Biochemist: The target is an Stf0 family sulfotransferase from Pseudophaeobacter sp., possibly just one domain of it: MDQDAMTATPIKELTIVLASQRSGSTVLCQDVTAVGGLGVPNEYFLKIIGKNKPQDPSEQHVLEAIAQGQDPARPEAAAIKMMISQAPTVASYIDGGDPRPPTQATQRVIDWARARFERVAIIVECH

The starting design is a 79-residue minibinder: MSDDDDEEIVIYKIEDSKGNLYAVIYRKNSRLIDVINKNGEIMKVRQFVTDEEIKSLDELFEKVMKRLGIDSIEKVEKV

Computed backbone of the complex, before any changes:
């Protein structure tokens, strides 16, 4: 049943768990979830890249992936885990341009997020 | 190995004398301590494993303080 009038609270806060390798990042996502209030991060971008690439990919697909990480107790907050290798594709969905190198693409996604959300937090793992 | 990863977890939010905020997550069975520290818009995570089970809150915070160079803990909240 289509219940568009029951849409979730607009997301104002985004937390990005940024990972270059898979090791340790699953526990980190569990930590973020357990602290509460930041969202439920996971690799939601996997649902819109590679084999799952939508027809005519766009910024809206990026926003829908982010929404999957909304905090159930604070729906204004969402979290997502982004592997650095995913950033070029995500950035290209936002801009429509050619893929950039991963570091430049990561910065582009962060800059886009800061322009779109009231608060953006980046979580990085220190060894 | 646990069938559903129901590891006992304890979480504390702490504040040091300089006003820095940390979340300390201790997984008892793994003997894993994660500390999430917020500095502006960046949250940094430190992970470390202990050789033995931590048996008290004082021991937990002593290890965290020593590892991160924290002088003192002014406020503690159990989550």
């Amino acid at each position: 049943m289509d219940q568009d009038a029951m849409t979730a609270t607009p997301i104002k806060e985004l937390t990005i768990v940024l990972a270059s390798q898979r090791s340790g990042s699953t526990v980190l996502c569990q930590d973020v979830t357990a602290v509460g209030g930041l969202g439920v991060p996971n690799e939601y971008f996997l649902k819109i890249i590679g084999k799952n690439k939508p027809q005519d990919p766009s910024e809206q697909h990026v926003l829908e992936a982010i929404a999957q990480g909304q905090d159930p107790a604070r729906p204004e907050a969402a979290a997502i885990k982004m592997m650095i290798s995913q950033a070029p594709t995500v950035a290209s969905y936002i801009d429509g341009g050619d893929p950039r190198p991963p570091t430049q693409a990561t910065q582009r996604v962060i800059d886009w997020a800061r322009a779109r959300f009231e608060r953006v937090a980046i979580i990085v793992e220190c060894h | 190995m646990s069938d559903d990863d129901d590891e006992e977890i304890v979480i504390y939010k702490i504040e040091d004398s300089k006003g820095n905020l940390y979340a300390v997550i201790y997984r008892k069975n793994s003997r894993l301590i994660d500390v999430i520290n917020k500095n502006g818009e960046i949250m940094k995570v430190r992970q470390f494993v202990t050789d033995e089970e931590i048996k008290s809150l004082d021991e937990l915070f002593e290890k965290v303080m020593k590892r991160l160079g924290i002088d003192s803990i002014e406020k503690v909240e159990k989550v």

What does the site look like?

Structural biologist: It centres on a target helix spanning V27 to V35 and a strand from R119 to E125, both mixing nonpolar and charged residues. The starting binder has no reliable placement there. All structures and binding effects here, however plausible, are computed rather than measured.

Biochemist: Each variant is compared with the baseline, the best design so far. Tell me if E41L in a binder loop, with K44R and V45Y in strand 4, compromises binding.

Structural biologist: Yes, predicted binding is compromised. Neither design docks convincingly, so contacts cannot explain the loss.

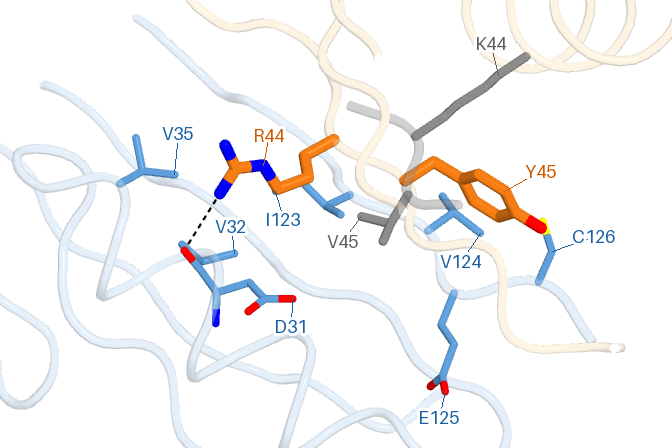
K44R and V45Y near target D31, V35 and I123 to C126, with old side chains gray, new ones orange and target residues blue. Only one of the repeated predictions is pictured each time, with dashes for its possible hydrogen bonds; some don't hold up in repeat predictions, and the text doesn't count them.

Biochemist: Is binding impaired by I11F in strand 1 with M43E in strand 4?

Structural biologist: Yes, it is predicted to be impaired. One adds an aromatic ring and the other a negative charge, but the placement stays uncertain, and so does the cause.

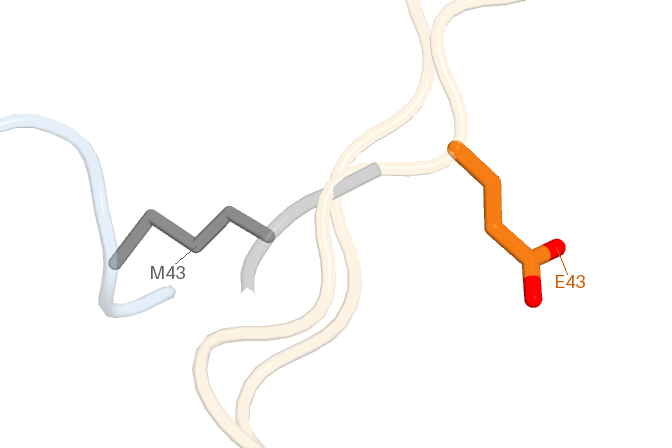
M43E, with the old binder laid onto the new pose and no target residue close enough to draw.

Biochemist: What would you expect D34R in strand 3 and M43R to do to binding strength, if anything?

Structural biologist: Probably weaken it. The binder becomes more positive, yet still finds no convincing position.

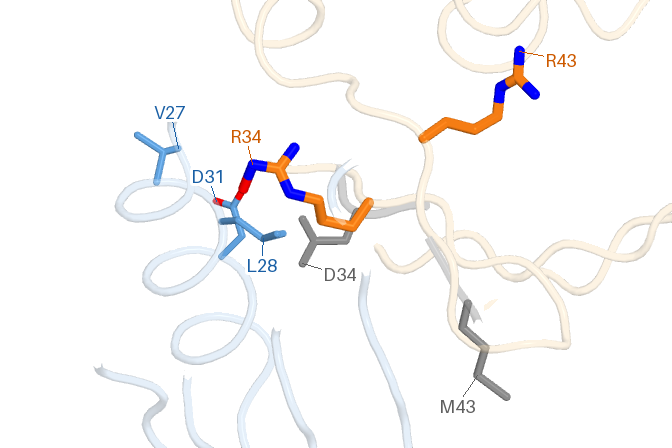
M43R and D34R near target V27, L28 and D31, with the old binder laid onto the new pose.

Biochemist: What's the likely effect of M43V with V45W?

Structural biologist: Likely a loss in binding. Shrinking one nonpolar side chain on strand 4 and enlarging another leaves the docking unresolved.

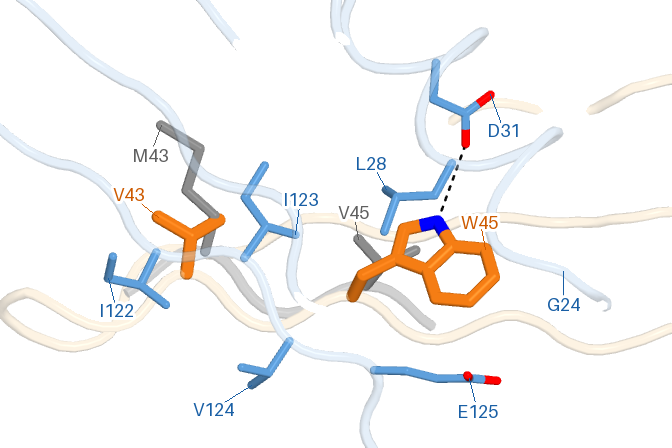
V45W and M43V near target L28, D31 and I122 to E125.

Biochemist: Tell me if D34W, with the loop mutation K38N, compromises binding.

Structural biologist: Yes, in the prediction it does. Both charges disappear, but there are no trustworthy contacts to interpret. The starting design remains the baseline.

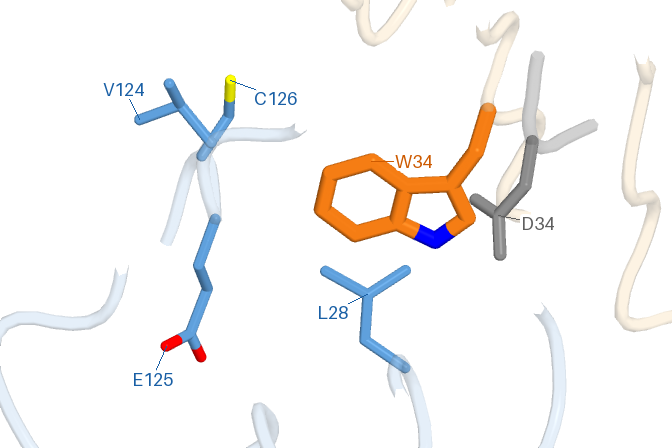
D34W near target L28 and V124 to C126, with the old binder laid onto the new pose.

Biochemist: Is binding impaired by replacing two lysines, through K38Q and K44I?

Structural biologist: Not at all; predicted binding is enhanced, and this becomes the baseline. The binder now has a credible position, with its I44 against target C126 and its Q38 grazing target V35. Isoleucine favors strands and may help strand 4 pair with the target's strand, though neither mutation is tested alone.

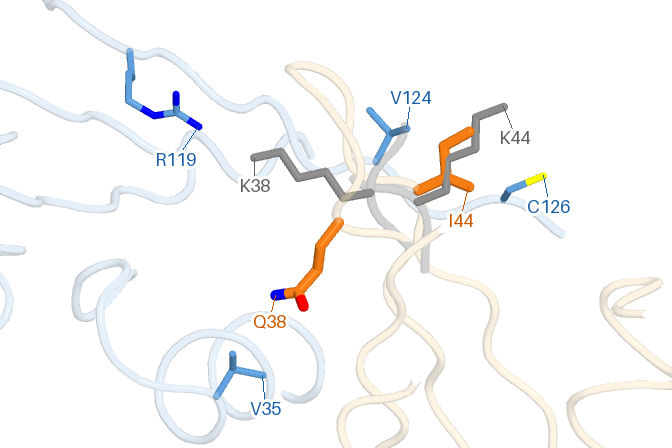
K44I and K38Q with target V35, R119, V124 and C126.

Biochemist: What would you expect from I11V, K13R and L57A? Binder I11 rests on target A34, K13 just reaches target V35, and L57, in the binder's helix, has no lasting target contact.

Structural biologist: Probably stronger binding, so all three are carried forward. V11 contacts both A34 and V35 of the target, while R13 hydrogen-bonds to the backbone of target V35 and G36. A57 stays out of the interface. Arginine may suit the exposed carbonyls at a helix end, but its share of the gain is unknown.

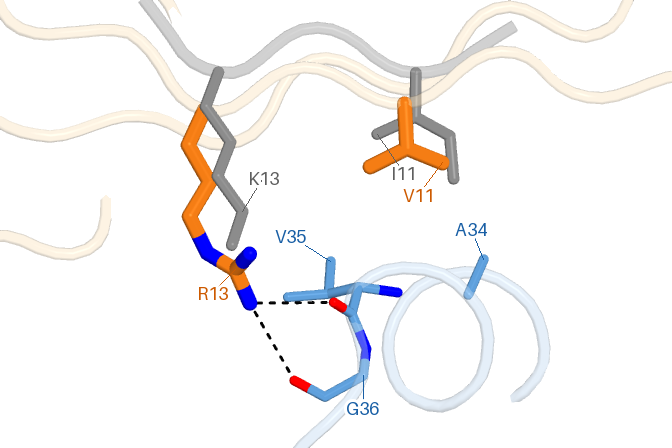
I11V and K13R beside target A34, V35 and G36.

Biochemist: What's the likely effect of D34R, V45A and S56T? Binder D34 lies against target D31, a like charge. V45 contacts target L28 and makes backbone hydrogen bonds with target V124 and C126. Loop residue S56 has no regular target partner.

Structural biologist: Likely a large loss in binding. The binder no longer docks reliably, although arginine looks like a natural partner for target D31.

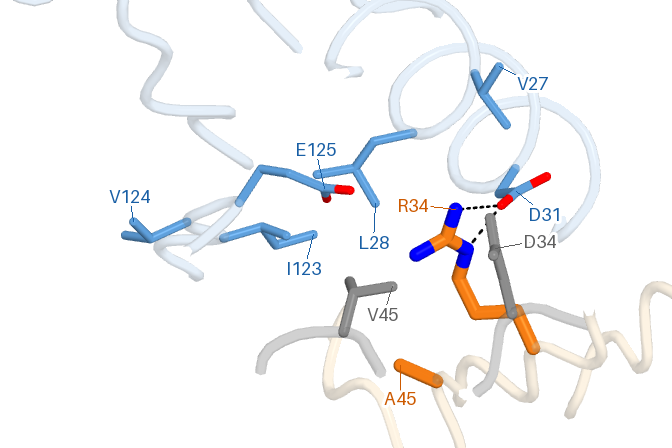
D34R and V45A near target L28, D31 and I123 to E125.

Biochemist: Tell me if D34R compromises binding when paired with I25V. Binder I25, in strand 2, sits against target D31 and V35.

Structural biologist: Yes, predicted binding is badly compromised, and the placement again becomes uncertain. No dependable contacts remain to show which mutation is responsible.

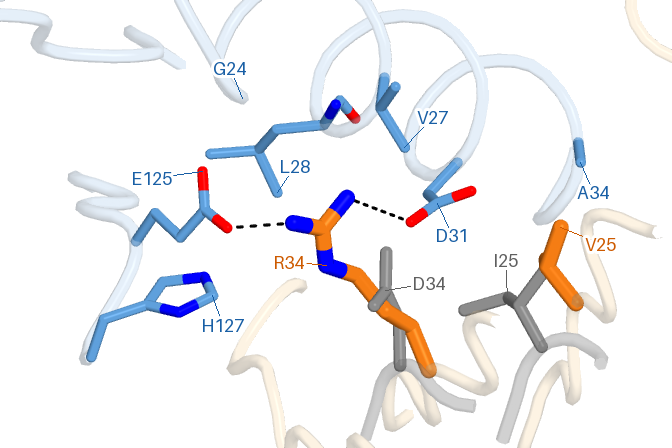
D34R and I25V near target V27, L28, D31, A34 and E125.

Biochemist: Is binding impaired by just D34R and V45A, at the positions touching target D31 and L28?

Structural biologist: Yes, severely in the prediction, with no reliable docking. The collapse therefore doesn't need S56T, but these two mutations remain entangled. The baseline stands.

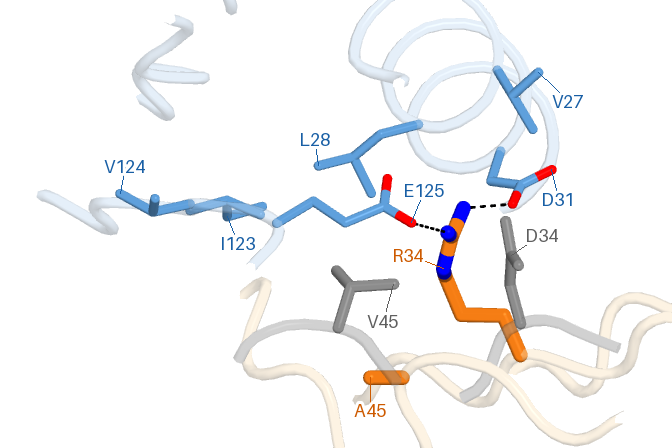
D34R and V45A with target V27, L28, D31 and I123 to E125.

Biochemist: What would you expect D34R and Q38M to do, if anything? Binder D34 still faces target D31, and Q38 only brushes target V35 and L38.

Structural biologist: Probably strengthen binding, and this is the new baseline. R34 lies against target L28 and D31 and forms salt bridges with target D31 and E125. M38 settles on target L38. Binder R27 gains contact with target V27, and binder V45 with target V124 and E125, while binder I44 leaves target C126.

Trading repulsion for attraction plausibly helps, but every earlier variant with D34R loses. It may need support from M38, or its earlier companions may be harmful in those settings.

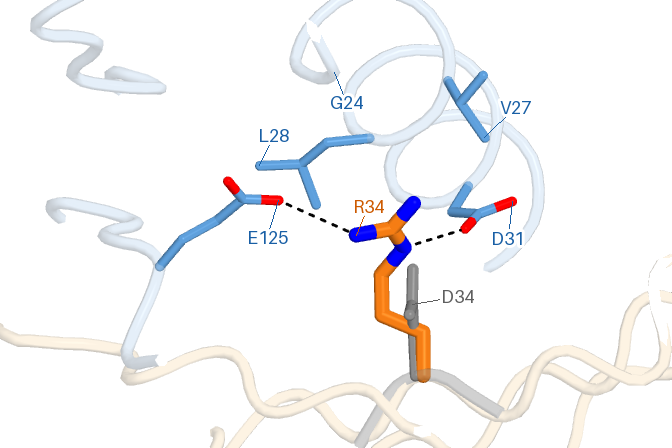
D34R among target V27, L28, D31 and E125.

Biochemist: What's the likely effect of I25S with M43V? I25 covers target D31 and V35. M43 lies across target A121 and I123, with backbone hydrogen bonds to target I122 and V124.

Structural biologist: Likely a large loss. S25 hydrogen-bonds to target D31 but gives up the packing. V43 keeps the backbone bonds and target I123 but loses A121, and binder V45 no longer packs against target V124. The shorter side chains probably cover too little nonpolar surface, though their effects cannot be separated.

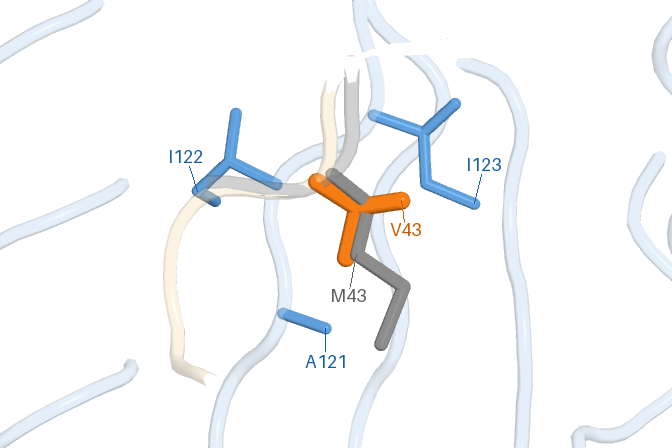
M43V beside target A121, I122 and I123.

Biochemist: Tell me if I25F, R27D and I42L compromise binding. Next to I25 on strand 2, R27 touches target V27, hydrogen-bonds to target Q30 and forms a salt bridge with target D31. I42 rests on target I122.

Structural biologist: Yes, predicted binding falls sharply, and the docking becomes unreliable. R27D would put a negative charge beside target D31, a plausible cause, but the bulkier F25 or reshaped L42 could contribute.

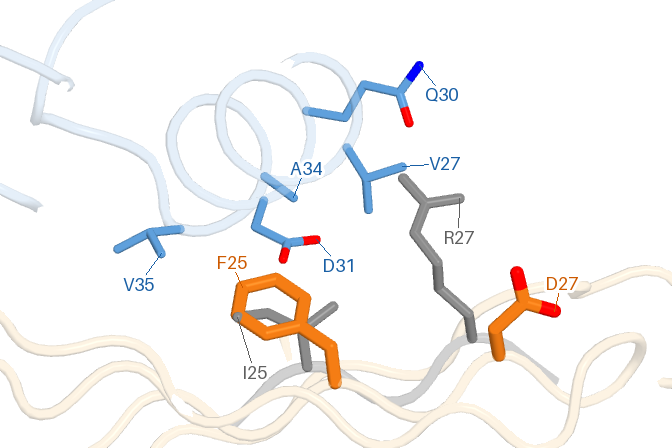
I25F and R27D near target V27, Q30, D31 and V35.

Biochemist: Is binding impaired by V45A with Q47T? Besides its backbone bonds, V45 now contacts target L28, V124 and E125. Q47, further along strand 4, skims target E125.

Structural biologist: Not at all; it is predicted to be enhanced, and both join the baseline. A45 keeps the backbone bonds to target V124 and C126, but its packing narrows to target E125, which T47 only skims. These contacts don't explain the gain. Perhaps alanine leaves room for binder R34, yet that pair fares badly without M38 and T47, so context seems to matter.

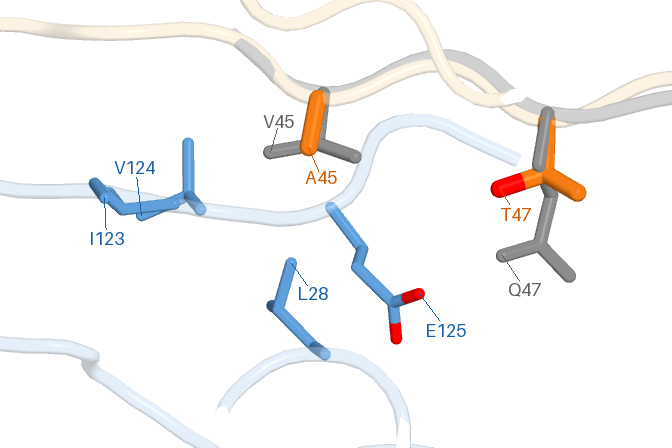
V45A and Q47T near target L28 and I123 to E125.

Biochemist: What would you expect D5P and I25V to do to binding? D5 is in a loop with no persistent target contact, and I25 still meets target D31 and V35.

Structural biologist: Probably nothing much, so the baseline stays. P5 remains off the interface, and V25 keeps target D31 while losing V35. Trimming a methyl group seems tolerable here, which suggests that the earlier failure of I25V with D34R also depends on context.

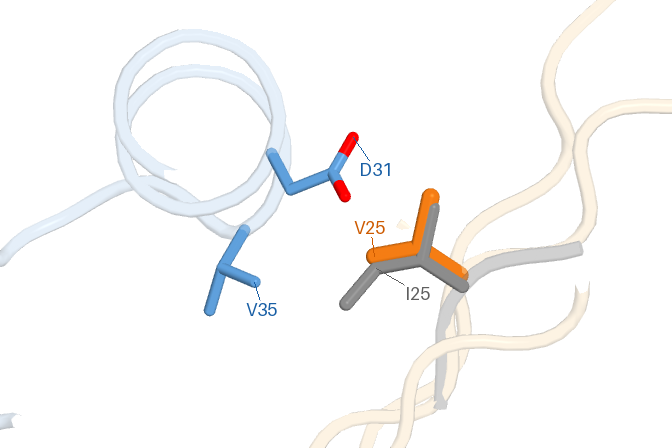
I25V beside target D31 and V35.

Biochemist: What's the likely effect of I25Y at that same spot, with E41Q? Binder E41 lies against target R114 in a salt bridge and makes a backbone hydrogen bond with target I122.

Structural biologist: Likely a loss in binding. Y25 keeps both packing partners and hydrogen-bonds to the backbone of target D31. Q41 retains its backbone bond, but has only a hydrogen bond to target R114. Binder V79 gains target V35, while binder V11, R13 and R27 lose target A34, G36 and V27, respectively. The missing salt bridge, or the ring displacing its neighbours, could account for it.

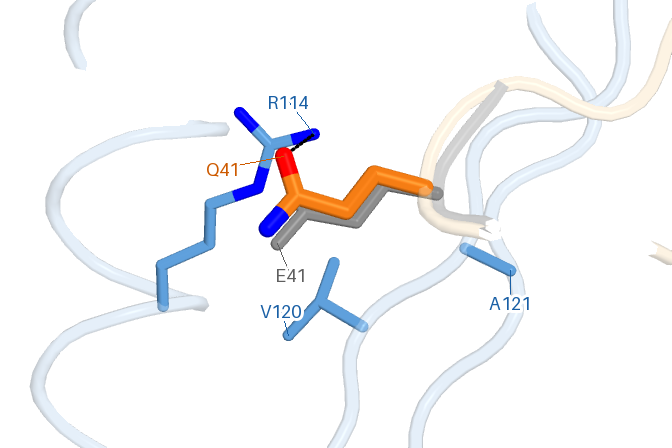
E41Q near target R114, V120 and A121.

Biochemist: Tell me if V64A in the binder's helix and E77K in strand 5 compromise binding. Neither position consistently touches the target.

Structural biologist: Yes, predicted binding is greatly compromised. Both stay off the interface, while binder M38 gains contact with target V35 and binder T47 hydrogen-bonds to target E125. That doesn't explain the loss. A loosened binder core or the charge reversal might.

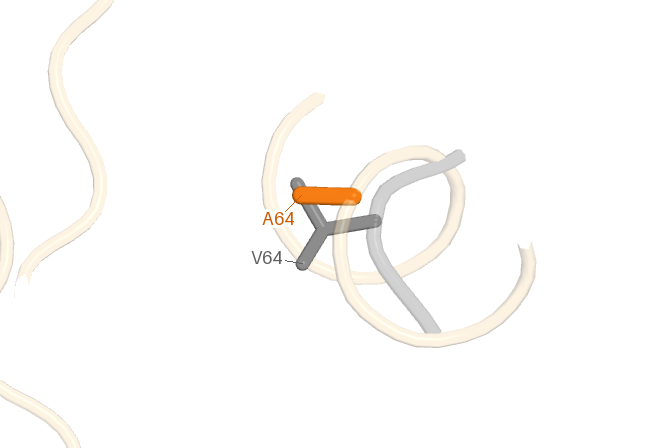
V64A, with no target residue close enough to draw.

Biochemist: Which design comes out best overall?

Structural biologist: The one carrying I11V, K13R, D34R, K38M, K44I, V45A, Q47T and L57A. It is predicted to bind far better than the start, with a confidently modelled interface: MSDDDDEEIVVYRIEDSKGNLYAVIYRKNSRLIRVINMNGEIMIARTFVTDEEIKSADELFEKVMKRLGIDSIEKVEKV

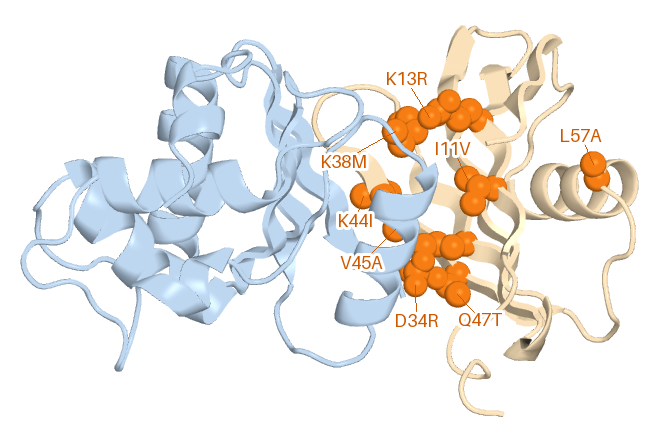
The whole final complex, target pale blue and binder pale orange, with side chains that differ from the start as orange spheres.

Biochemist: So what does this target want from a binder?

Structural biologist: The predictions favor backbone pairing of binder E41, M43 and A45 with target I122, V124 and C126. Along that edge they favor nonpolar side chains at 42 and 43, with methionine's reach at 43, while alanine suffices at 45 in the final setting. Nonpolar binder V11, A23 and I25 gather around target V35, and binder M38 covers target L38.

They also favor complementary polar groups: binder R27 and R34 facing target D31, with R34 also reaching target E125, binder E41 facing target R114, and binder R13 at the end of the target helix.

They disfavor variants with serine or aromatic rings at binder position 25, an acid at 27, no charge at 41, or a short or charged residue at 43, although each of these comes with other mutations. Even positions off the interface call for care, and a promising charge pair may pay off only with suitable neighbours.